Researcher: How does an antibody grip a site built mostly of loops, where small polar residues and exposed backbone sit beside sulfur-rich, greasy side chains? The target is a bacterial DUF411 domain-containing protein.

Target sequence: MRKTIFTAIASAVMFVGGAAHAATMTVYKSPSCGCCGKWVEHVEKHGFKVTTVPTADVMTVKKTLGVPQSLASCHTTKVGNYVIEGHVPAVDIKRLLATKPKVRGIAVAGMPMGSPGMEHGHHREPYATVAFDAAGKTKVFAQH

Starting Fv: VH: QVQLQESGPGLVKPSQTLSLTCTVSAYTFTKEILWNWIRQHPGKGLEWIGYIDDKGITEYNPSLKSRVTISRDTSKNQFSLKLSSVTAADTAVYYCARFDPKTASASWGQGTTLTVSS VL: DIQMTQSPSSLSASVGDRVTITCRASQNAFNMLAWYQQKPGKVPKPLIYSAFGLQSGVPSRFSGSGSGTDFTLTISSLQPEDVATYFCHQAFMAPFTFGAGTKLELK

Here is the predicted structure of the unmutated complex.
């Protein structure tokens, strides 16, 4: 039909312009952290490109990036303008990047059993992904 | 399995530089492996000296940082420790160790005794 | 720096006794704590990783527990071959530090 040219051009533009780029993460972790490495595998399987930065003093990185002490975990990640603290599920990170809320970042405090990278058989603790702002004010982002 | 063996002089005079080499059997520079030096003083506990990783990045114990260099020679399957300006306080058994964070496994060498004496 | 305070420094126990050894970290080490066994004249042998994980080939009478700052190694029924010095080791933040050790002897 006489509209074939528009369909092909529109499809090529949309295909080339958007879907090819994975979001890039910079992960600061102790070089000795094995569970941090398992979390990196989790987010890579979900389409993120990861650069790891072995970090002797991750607690200073957390302070510099504004992670509240009560939310601290074993590793800290930057993606775009957001901070991701700890073993946050990739689904929550995707929602953060899609909705772009006015927060500093999201966190899973500590190392809850069953969070991504913390899988040990069928043992699982309930945990929340929590959003935090520059003032350290928190709000539940997702329940798991 | 991976085997590690320390080698070095056994005896070093004060103010000299200690140089130790760890030879690794079946050596492959696998990603994220930490190649460590650790020492044990007579009648005392263990002290971590530092590591070198698969990218050549080093980290040192702040107590030793001004005097320590860890390096590697991938063509010889070796990594090395240099400790400058030694004193009697540096007398210890020196171990090299391979740590794999993914499996949480550690392999230690047999240790080599270093004595600092005039 | 994370300081590891290990206690007791020594203890004597009988075959079959339950033995507990503790380490306290001066700062949160999460679960990144290991336990090592060192017999006289031997190199340290890994026992426990990640606070609770049993290394391959280690007898099931050994167990680890704790997280954060307080950690425990337990031998449920002491055997003669368990005579050794035991060390805890944090690997969360450099410098990676060891406890001073616990010398375990038979009565």
């Amino acid at each position: 039909m006489r509209k074939t040219i528009f369909t092909a051009i529109a499809s090529a533009v949309m295909f080339v312009g958007g879907a090819a780029h994975a979001a890039t993460m910079t992960v600061y972790k102790s070089p000795s952290c094995g569970c941090c490495g398992k979390w990196v595998e989790h987010v890579e399987k979900h389409g993120f490109k990861v650069t790891t930065v072995p970090t002797a003093d991750v607690m200073t990185v957390k302070k510099t990036l504004g992670v509240p002490q009560s939310l601290a975990s074993c590793h800290t990640t930057k993606v775009g303008n957001y901070v991701i603290e700890g073993h946050v599920p990739a689904v929550d990170i995707k929602r953060l990047l899609a909705t772009k809320p006015k927060v500093r970042g999201i966190a899973v405090a500590g190392m809850p059993m069953g969070s991504p990278g913390m899988e040990h058989g069928h043992h699982r603790e309930p945990y929340a992904t929590v959003a935090f702002d520059a003032a350290g004010k928190t709000k539940v982002f997702a329940q798991h | 399995q991976v085997q590690l063996q320390e080698s070095g002089p056994g005896l070093v005079k004060p103010s000299q530089t200690l140089s130790l080499t760890c030879t690794v059997s079946a050596y492959t520079f696998t990603k994220e492996i930490l190649w460590n030096w650790i020492r044990q003083h007579p009648g005392k506990g263990l002290e971590w000296i530092g590591y070198i990783d698969d990218k050549g990045i080093t980290e040192y114990n702040p107590s030793l940082k001004s005097r320590v260099t860890i390096s590697r020679d991938t063509s010889k399957n070796q990594f090395s420790l240099k400790l400058s300006s030694v004193t009697a306080a540096d007398t210890a058994v020196y171990y090299c160790a391979r740590f794999d964070p993914k499996t949480a496994s550690a392999s230690w060498g047999q240790g080599t005794t270093l004595t600092v004496s005039s | 720096d994370i300081q590891m305070t290990q206690s007791p420094s020594s203890l004597s126990a009988s075959v079959g006794d339950r033995v507990t050894i503790t380490c306290r970290a001066s700062q949160n080490a999460f679960n990144m704590l290991a336990w090592y066994q060192q017999k006289p004249g031997k190199v340290p042998k890994p026992l426990i990783y990640s606070a609770f994980g049993l290394q391959s080939g280690v007898p099931s009478r050994f167990s680890g527990s704790g997280s954060g700052t307080d950690f425990t190694l337990t031998i449920s029924s002491l055997q003669p071959e368990d005579v050794a010095t035991y060390f805890c080791h944090q690997a969360f933040m450099a410098p990676f530090t060891f406890g001073a050790g616990t010398k375990l002897e038979l009565k």

Modeller: It has to satisfy polar groups while covering nonpolar surface. The structures and binding effects here, however plausible, are computed rather than measured. HC and LC denote the binder's heavy and light chains, and numbering runs sequentially along each.

Researcher: What's the binding outcome of LC Phe52→Trp + LC Ala91→Lys?

Modeller: No meaningful shift is predicted. The larger ring at 52 trades target His120 for Met113 and Met118. Lys91 keeps the hydrogen bond to target Ser32, which comes from its backbone. The baseline, our best design so far, remains the starting one.

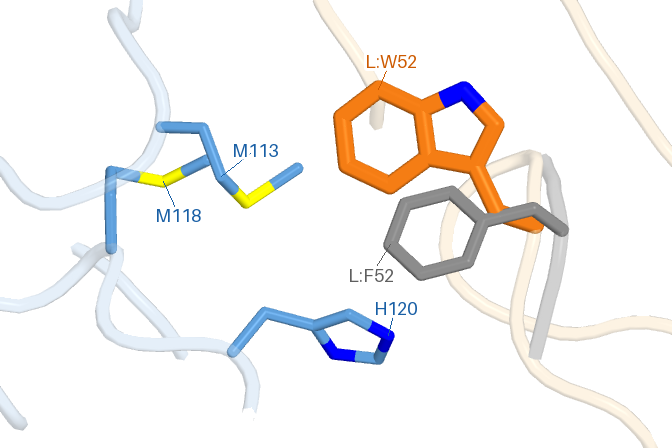
LC Phe52→Trp with target Met113, Met118 and His120; close-ups show old side chains in gray, new ones in orange and target residues in blue. Only one of the repeated predictions is pictured each time, with dashes for its possible hydrogen bonds; the text counts only contacts that most of the models share.

Researcher: How does HC Tyr51→Ser + LC Met93→Ile alter the interaction?

Modeller: It is greatly diminished in the prediction, and the baseline stays. Tyr51 rests on target Pro31, and Met93 on target Asp57. The candidate has no reliable placement, so I can only infer that losing a ring against proline, or replacing flexible methionine with a branched residue, spoils the fit.

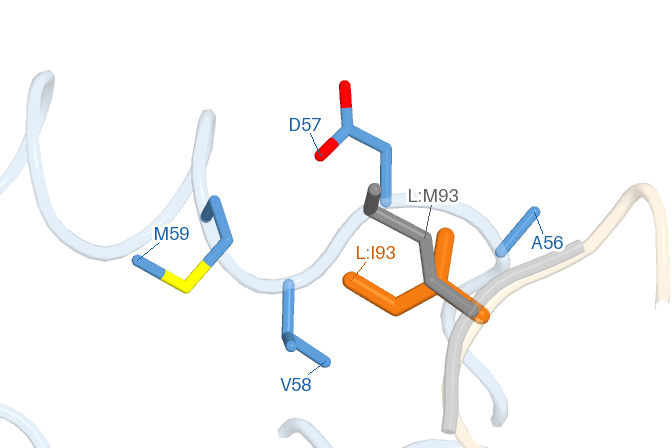
LC Met93→Ile laid onto the baseline's pose, with target Ala56, Asp57, Val58 and Met59.

Researcher: Is LC Phe92→Tyr + LC Met93→Trp better, worse or the same?

Modeller: Far worse, as modelled, so neither edit stays. Phe92, in CDR-L3, lies against target Val58 and Met59 while its backbone bonds to Ser30. No convincing complex emerges. A hydroxyl may suit that greasy patch poorly, or tryptophan may crowd its neighbours.

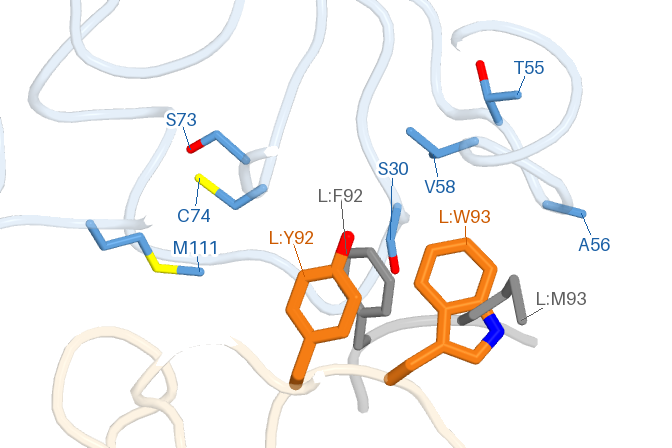
LC Phe92→Tyr + LC Met93→Trp with target Ser30, Val58, Cys74 and Met111.

Researcher: Would the binder bind better or worse after HC Phe99→Leu + HC Lys102→His?

Modeller: Much worse, the prediction says, and both are dropped. In CDR-H3, Phe99 covers target Ser32, whereas Lys102 only grazes target Lys38. Losing the ring is the likelier cause, but the candidate's position is too uncertain to tell.

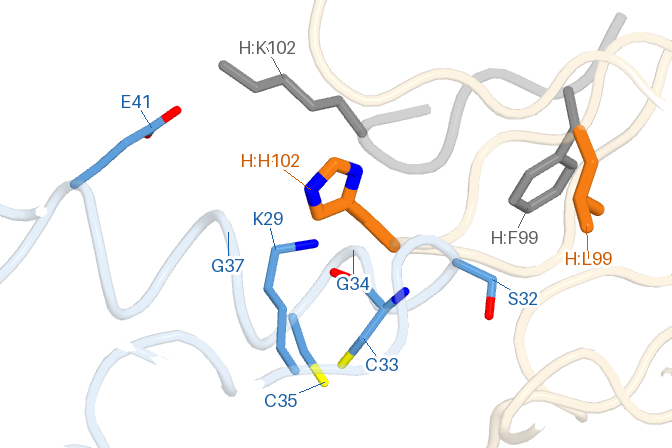
HC Phe99→Leu + HC Lys102→His laid onto the baseline's pose, with target Ser32, Cys33, Gly34 and Glu41.

Researcher: Would HC Leu34→Lys + LC Phe96→Tyr be worth keeping?

Modeller: No, predicted binding declines steeply. Leu34 sits against target Pro31 and Ser32, and Phe96 brushes that serine. The candidate finds no settled orientation. Burying a lysine charge there could be costly, though the added hydroxyl may matter too.

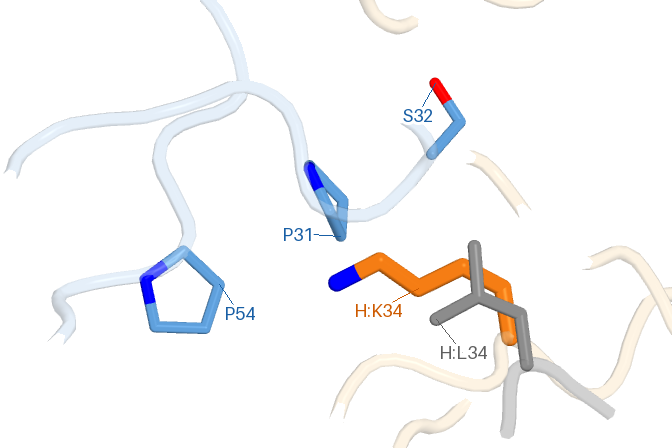
HC Leu34→Lys laid onto the baseline's pose, with target Pro31, Ser32 and Pro54.

Researcher: What comes of HC Ile57→Arg + LC Met32→Phe?

Modeller: A predicted improvement, making this the baseline. Ile57, in CDR-H2, has no lasting contact, while the longer arginine reaches target Pro54. In CDR-L1, Met32 touches target Ser32 and Cys33, whereas phenylalanine meets Cys33, Cys74 and Met111. Aromatic rings pair well with sulfur-bearing side chains, but either edit could supply the gain.

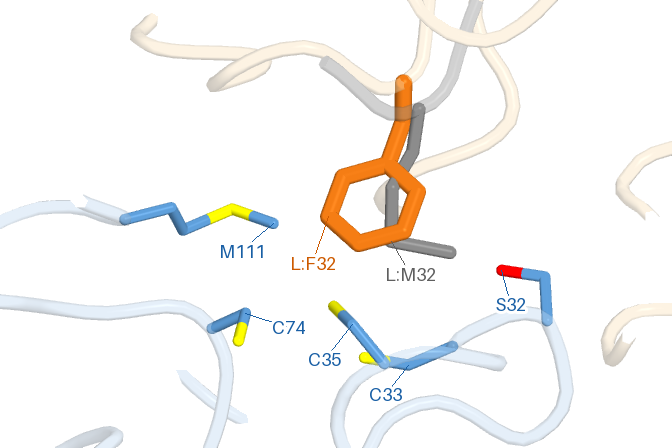
LC Met32→Phe with target Ser32, Cys33, Cys74 and Met111.

Researcher: State how HC Pro101→Val + HC Lys102→Arg changes the interaction.

Modeller: The modelled interaction is enhanced, and both edits join the baseline. Valine keeps proline's contact with target Ser32 and adds Cys33, while Arg102 merely skims target Gly34. LC Phe92 gains packing on target Ser30, and LC Ala94 packs and pairs backbones with target Ala56. LC Phe30 and Phe52 lose target Gly110 and His120, respectively. The binder may be seating more snugly at the centre.

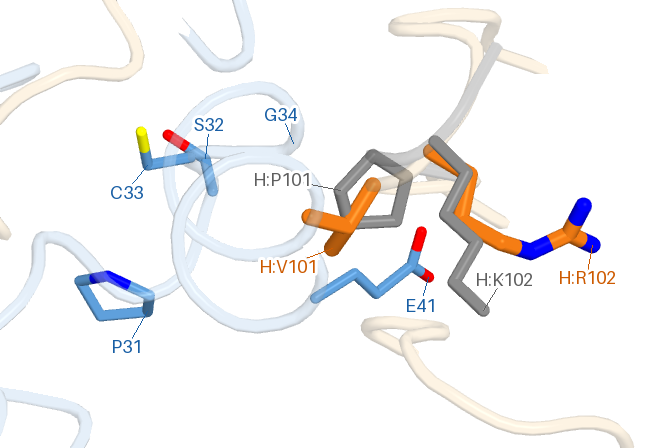
HC Pro101→Val + HC Lys102→Arg with target Ser32, Cys33, Gly34 and Glu41.

Researcher: How does HC Phe99→Tyr + LC Phe92→Ile compare with the baseline?

Modeller: It is predicted to be far worse, so we keep the baseline. Tyr99 still touches target Ser32. Ile92 retains the backbone bond to target Ser30 but loses the ring's packing on Ser30, Val58, Met59 and Cys74. HC contacts with target Pro31, Pro54 and Ala56 also disappear. Isoleucine seems too small to span that patch, though tyrosine could share the blame.

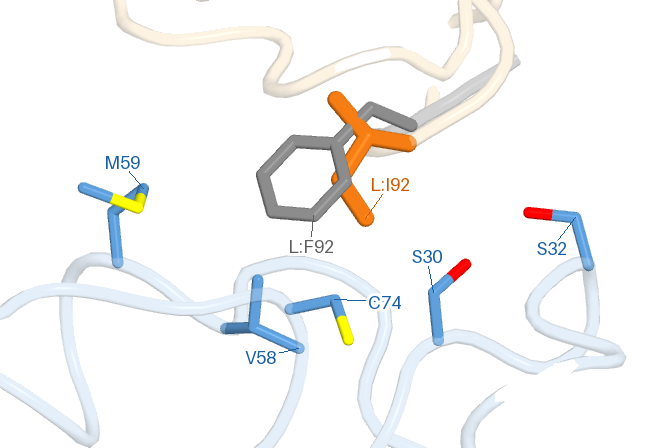
LC Phe92→Ile with target Ser30, Val58, Met59 and Cys74.

Researcher: Is binding better or worse after HC Val101→Thr + LC Met93→Asp?

Modeller: Much worse, by prediction, and neither is retained. Threonine keeps target Ser32 and gains a backbone bond with Gly34, but loses Cys33. Met93 now lies along target Asp57 and Met59, and aspartate replaces that packing with a negative charge beside Asp57. Repulsion plausibly contributes.

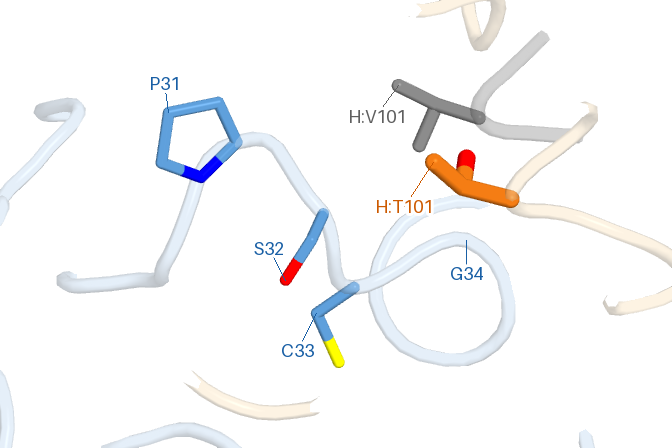
HC Val101→Thr with target Ser32, Cys33 and Gly34.

Researcher: If LC Met93→Phe + LC Ala94→Phe were adopted, would it help?

Modeller: No, computed binding declines, so the baseline holds. Phe93 leaves target Asp57 and hardly reaches Met59. Phe94 touches target Pro31 and Ala56 but forfeits alanine's backbone bond to Ala56. HC Leu34 also loses Pro31, and LC Phe92 loses Met59, suggesting that the added bulk displaces useful contacts.

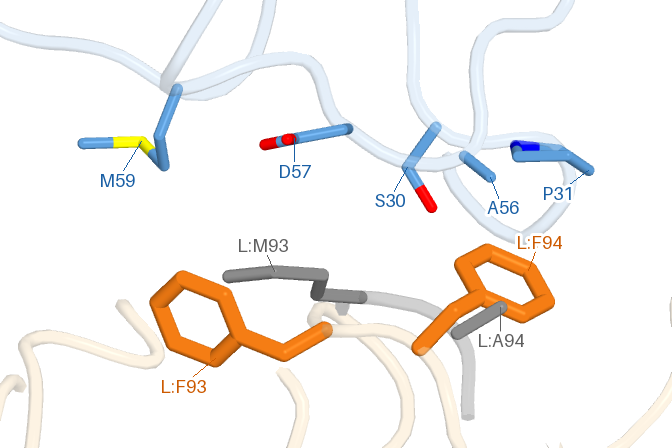
LC Met93→Phe + LC Ala94→Phe with target Pro31, Ala56, Asp57 and Met59.

Researcher: What's the outcome of HC Tyr51→Trp + LC Ala94→Ser?

Modeller: A large predicted reduction, and both are discarded. No dependable arrangement appears to explain it. Tryptophan may not fit where tyrosine meets target Pro31, or serine may disturb alanine's close approach to target Ala56.

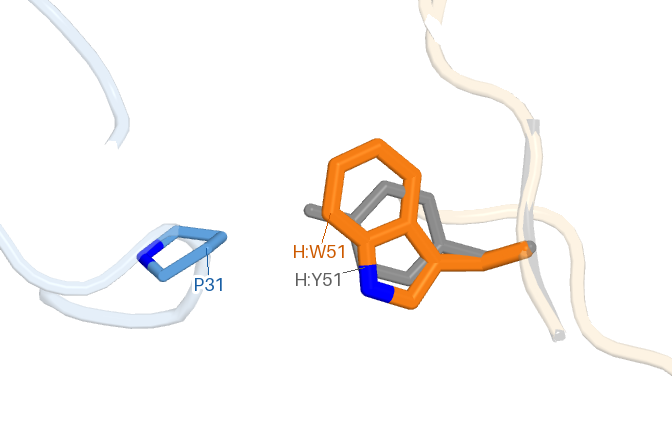
HC Tyr51→Trp laid onto the baseline's pose, with target Pro31.

Researcher: What does LC Asn31→Gln + LC Phe32→Leu do to the interaction?

Modeller: It is diminished in the model, leaving the baseline unchanged. Asn31 only grazes target Met111, while glutamine packs there and bonds to its backbone. Leu32 keeps target Cys33 and Cys74 but loses Met111. The binder shifts, gaining a hydrogen bond to target Thr52 as HC Leu34 and Phe99 leave target Ser32. The new bonds apparently cannot repay the lost packing.

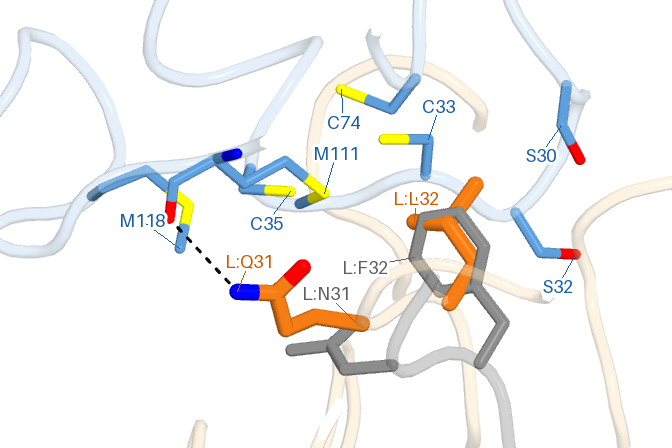
LC Asn31→Gln + LC Phe32→Leu with target Cys33, Cys74 and Met111.

Researcher: Is LC Phe30→Tyr + LC Phe92→Pro better, worse or the same?

Modeller: Far worse, as computed, and neither carries forward. Phe30 covers target Ala72, Ser73 and Met111. The candidate's placement is unresolved, so the cause is uncertain. Proline removes the ring at 92 and constrains a backbone that bonds to target Ser30, while tyrosine adds a hydroxyl needing a partner.

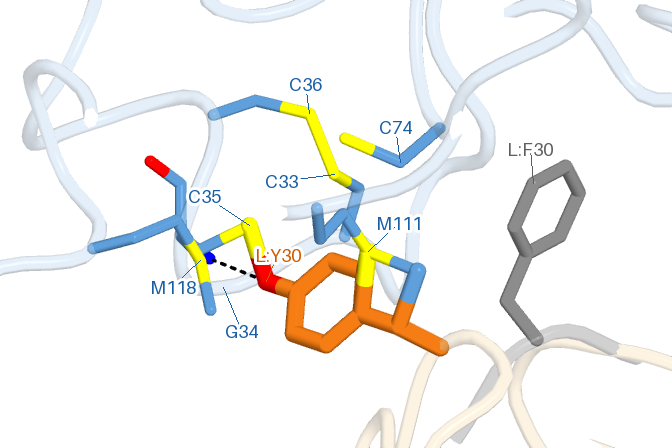
LC Phe30→Tyr with target Cys33, Cys74, Met111 and Met118.

Researcher: Would it bind better or worse after LC Gly53→Asn + LC Ala91→Asn?

Modeller: Better, the prediction says, and this becomes the baseline. Position 53 makes no stable target contact either way. Asn91 keeps the backbone bond to target Ser32 and adds packing there, while HC Leu34 loses its contact with that serine. A compact polar side chain may suit the spot, though an indirect effect from Asn53 remains possible.

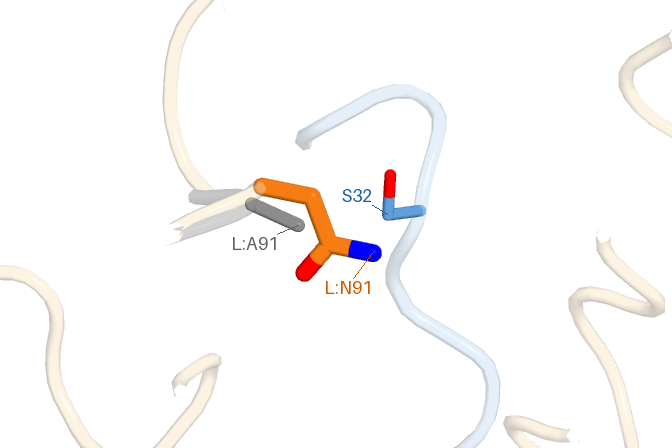
LC Ala91→Asn with target Ser32.

Researcher: Which design is best overall?

Modeller: That one, predicted to bind far better than the start, with a confidently modelled interface. It carries HC Ile57→Arg + Pro101→Val + Lys102→Arg and LC Met32→Phe + Gly53→Asn + Ala91→Asn.

Final Fv: VH: QVQLQESGPGLVKPSQTLSLTCTVSAYTFTKEILWNWIRQHPGKGLEWIGYIDDKGRTEYNPSLKSRVTISRDTSKNQFSLKLSSVTAADTAVYYCARFDVRTASASWGQGTTLTVSS VL: DIQMTQSPSSLSASVGDRVTITCRASQNAFNFLAWYQQKPGKVPKPLIYSAFNLQSGVPSRFSGSGSGTDFTLTISSLQPEDVATYFCHQNFMAPFTFGAGTKLELK

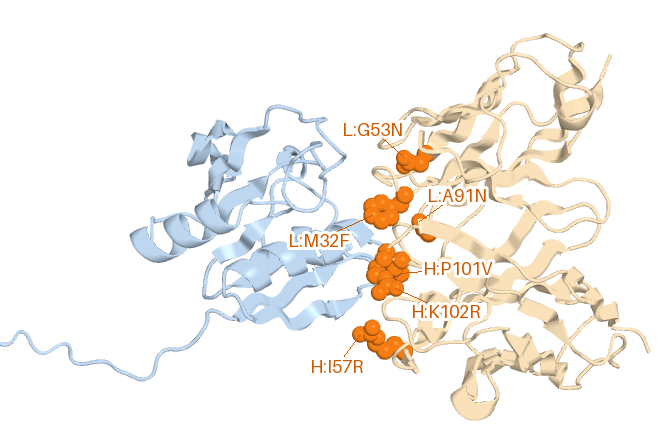
The whole final complex, with the target in pale blue, the binder in pale orange and side chains that differ from the start as orange spheres.

Researcher: What does this target want from a binder?

Modeller: The predictions favor enclosing the target's Ser30 to Cys33 loop, with HC Leu34 and Tyr51 on Pro31, and HC Phe99, HC Val101 and LC Asn91 around Ser32. They favor phenylalanines at LC 30, 32 and 92 over the patch formed by target Val58, Met59, Cys74 and Met111. LC 91, 92 and 94 supply backbone bonds to target Ser32, Ser30 and Ala56, with small alanine preferred at 94. Long, flexible side chains suit LC 93 and HC 57, where methionine lies along target Asp57 and arginine reaches target Pro54.

Because the edits come in pairs, individual preferences are inferences. Still, the predictions argue against negative charge beside target Asp57, lysine at HC 34, bulky rings at LC 93 and 94, and shrinking or adding hydroxyls to the central phenylalanines.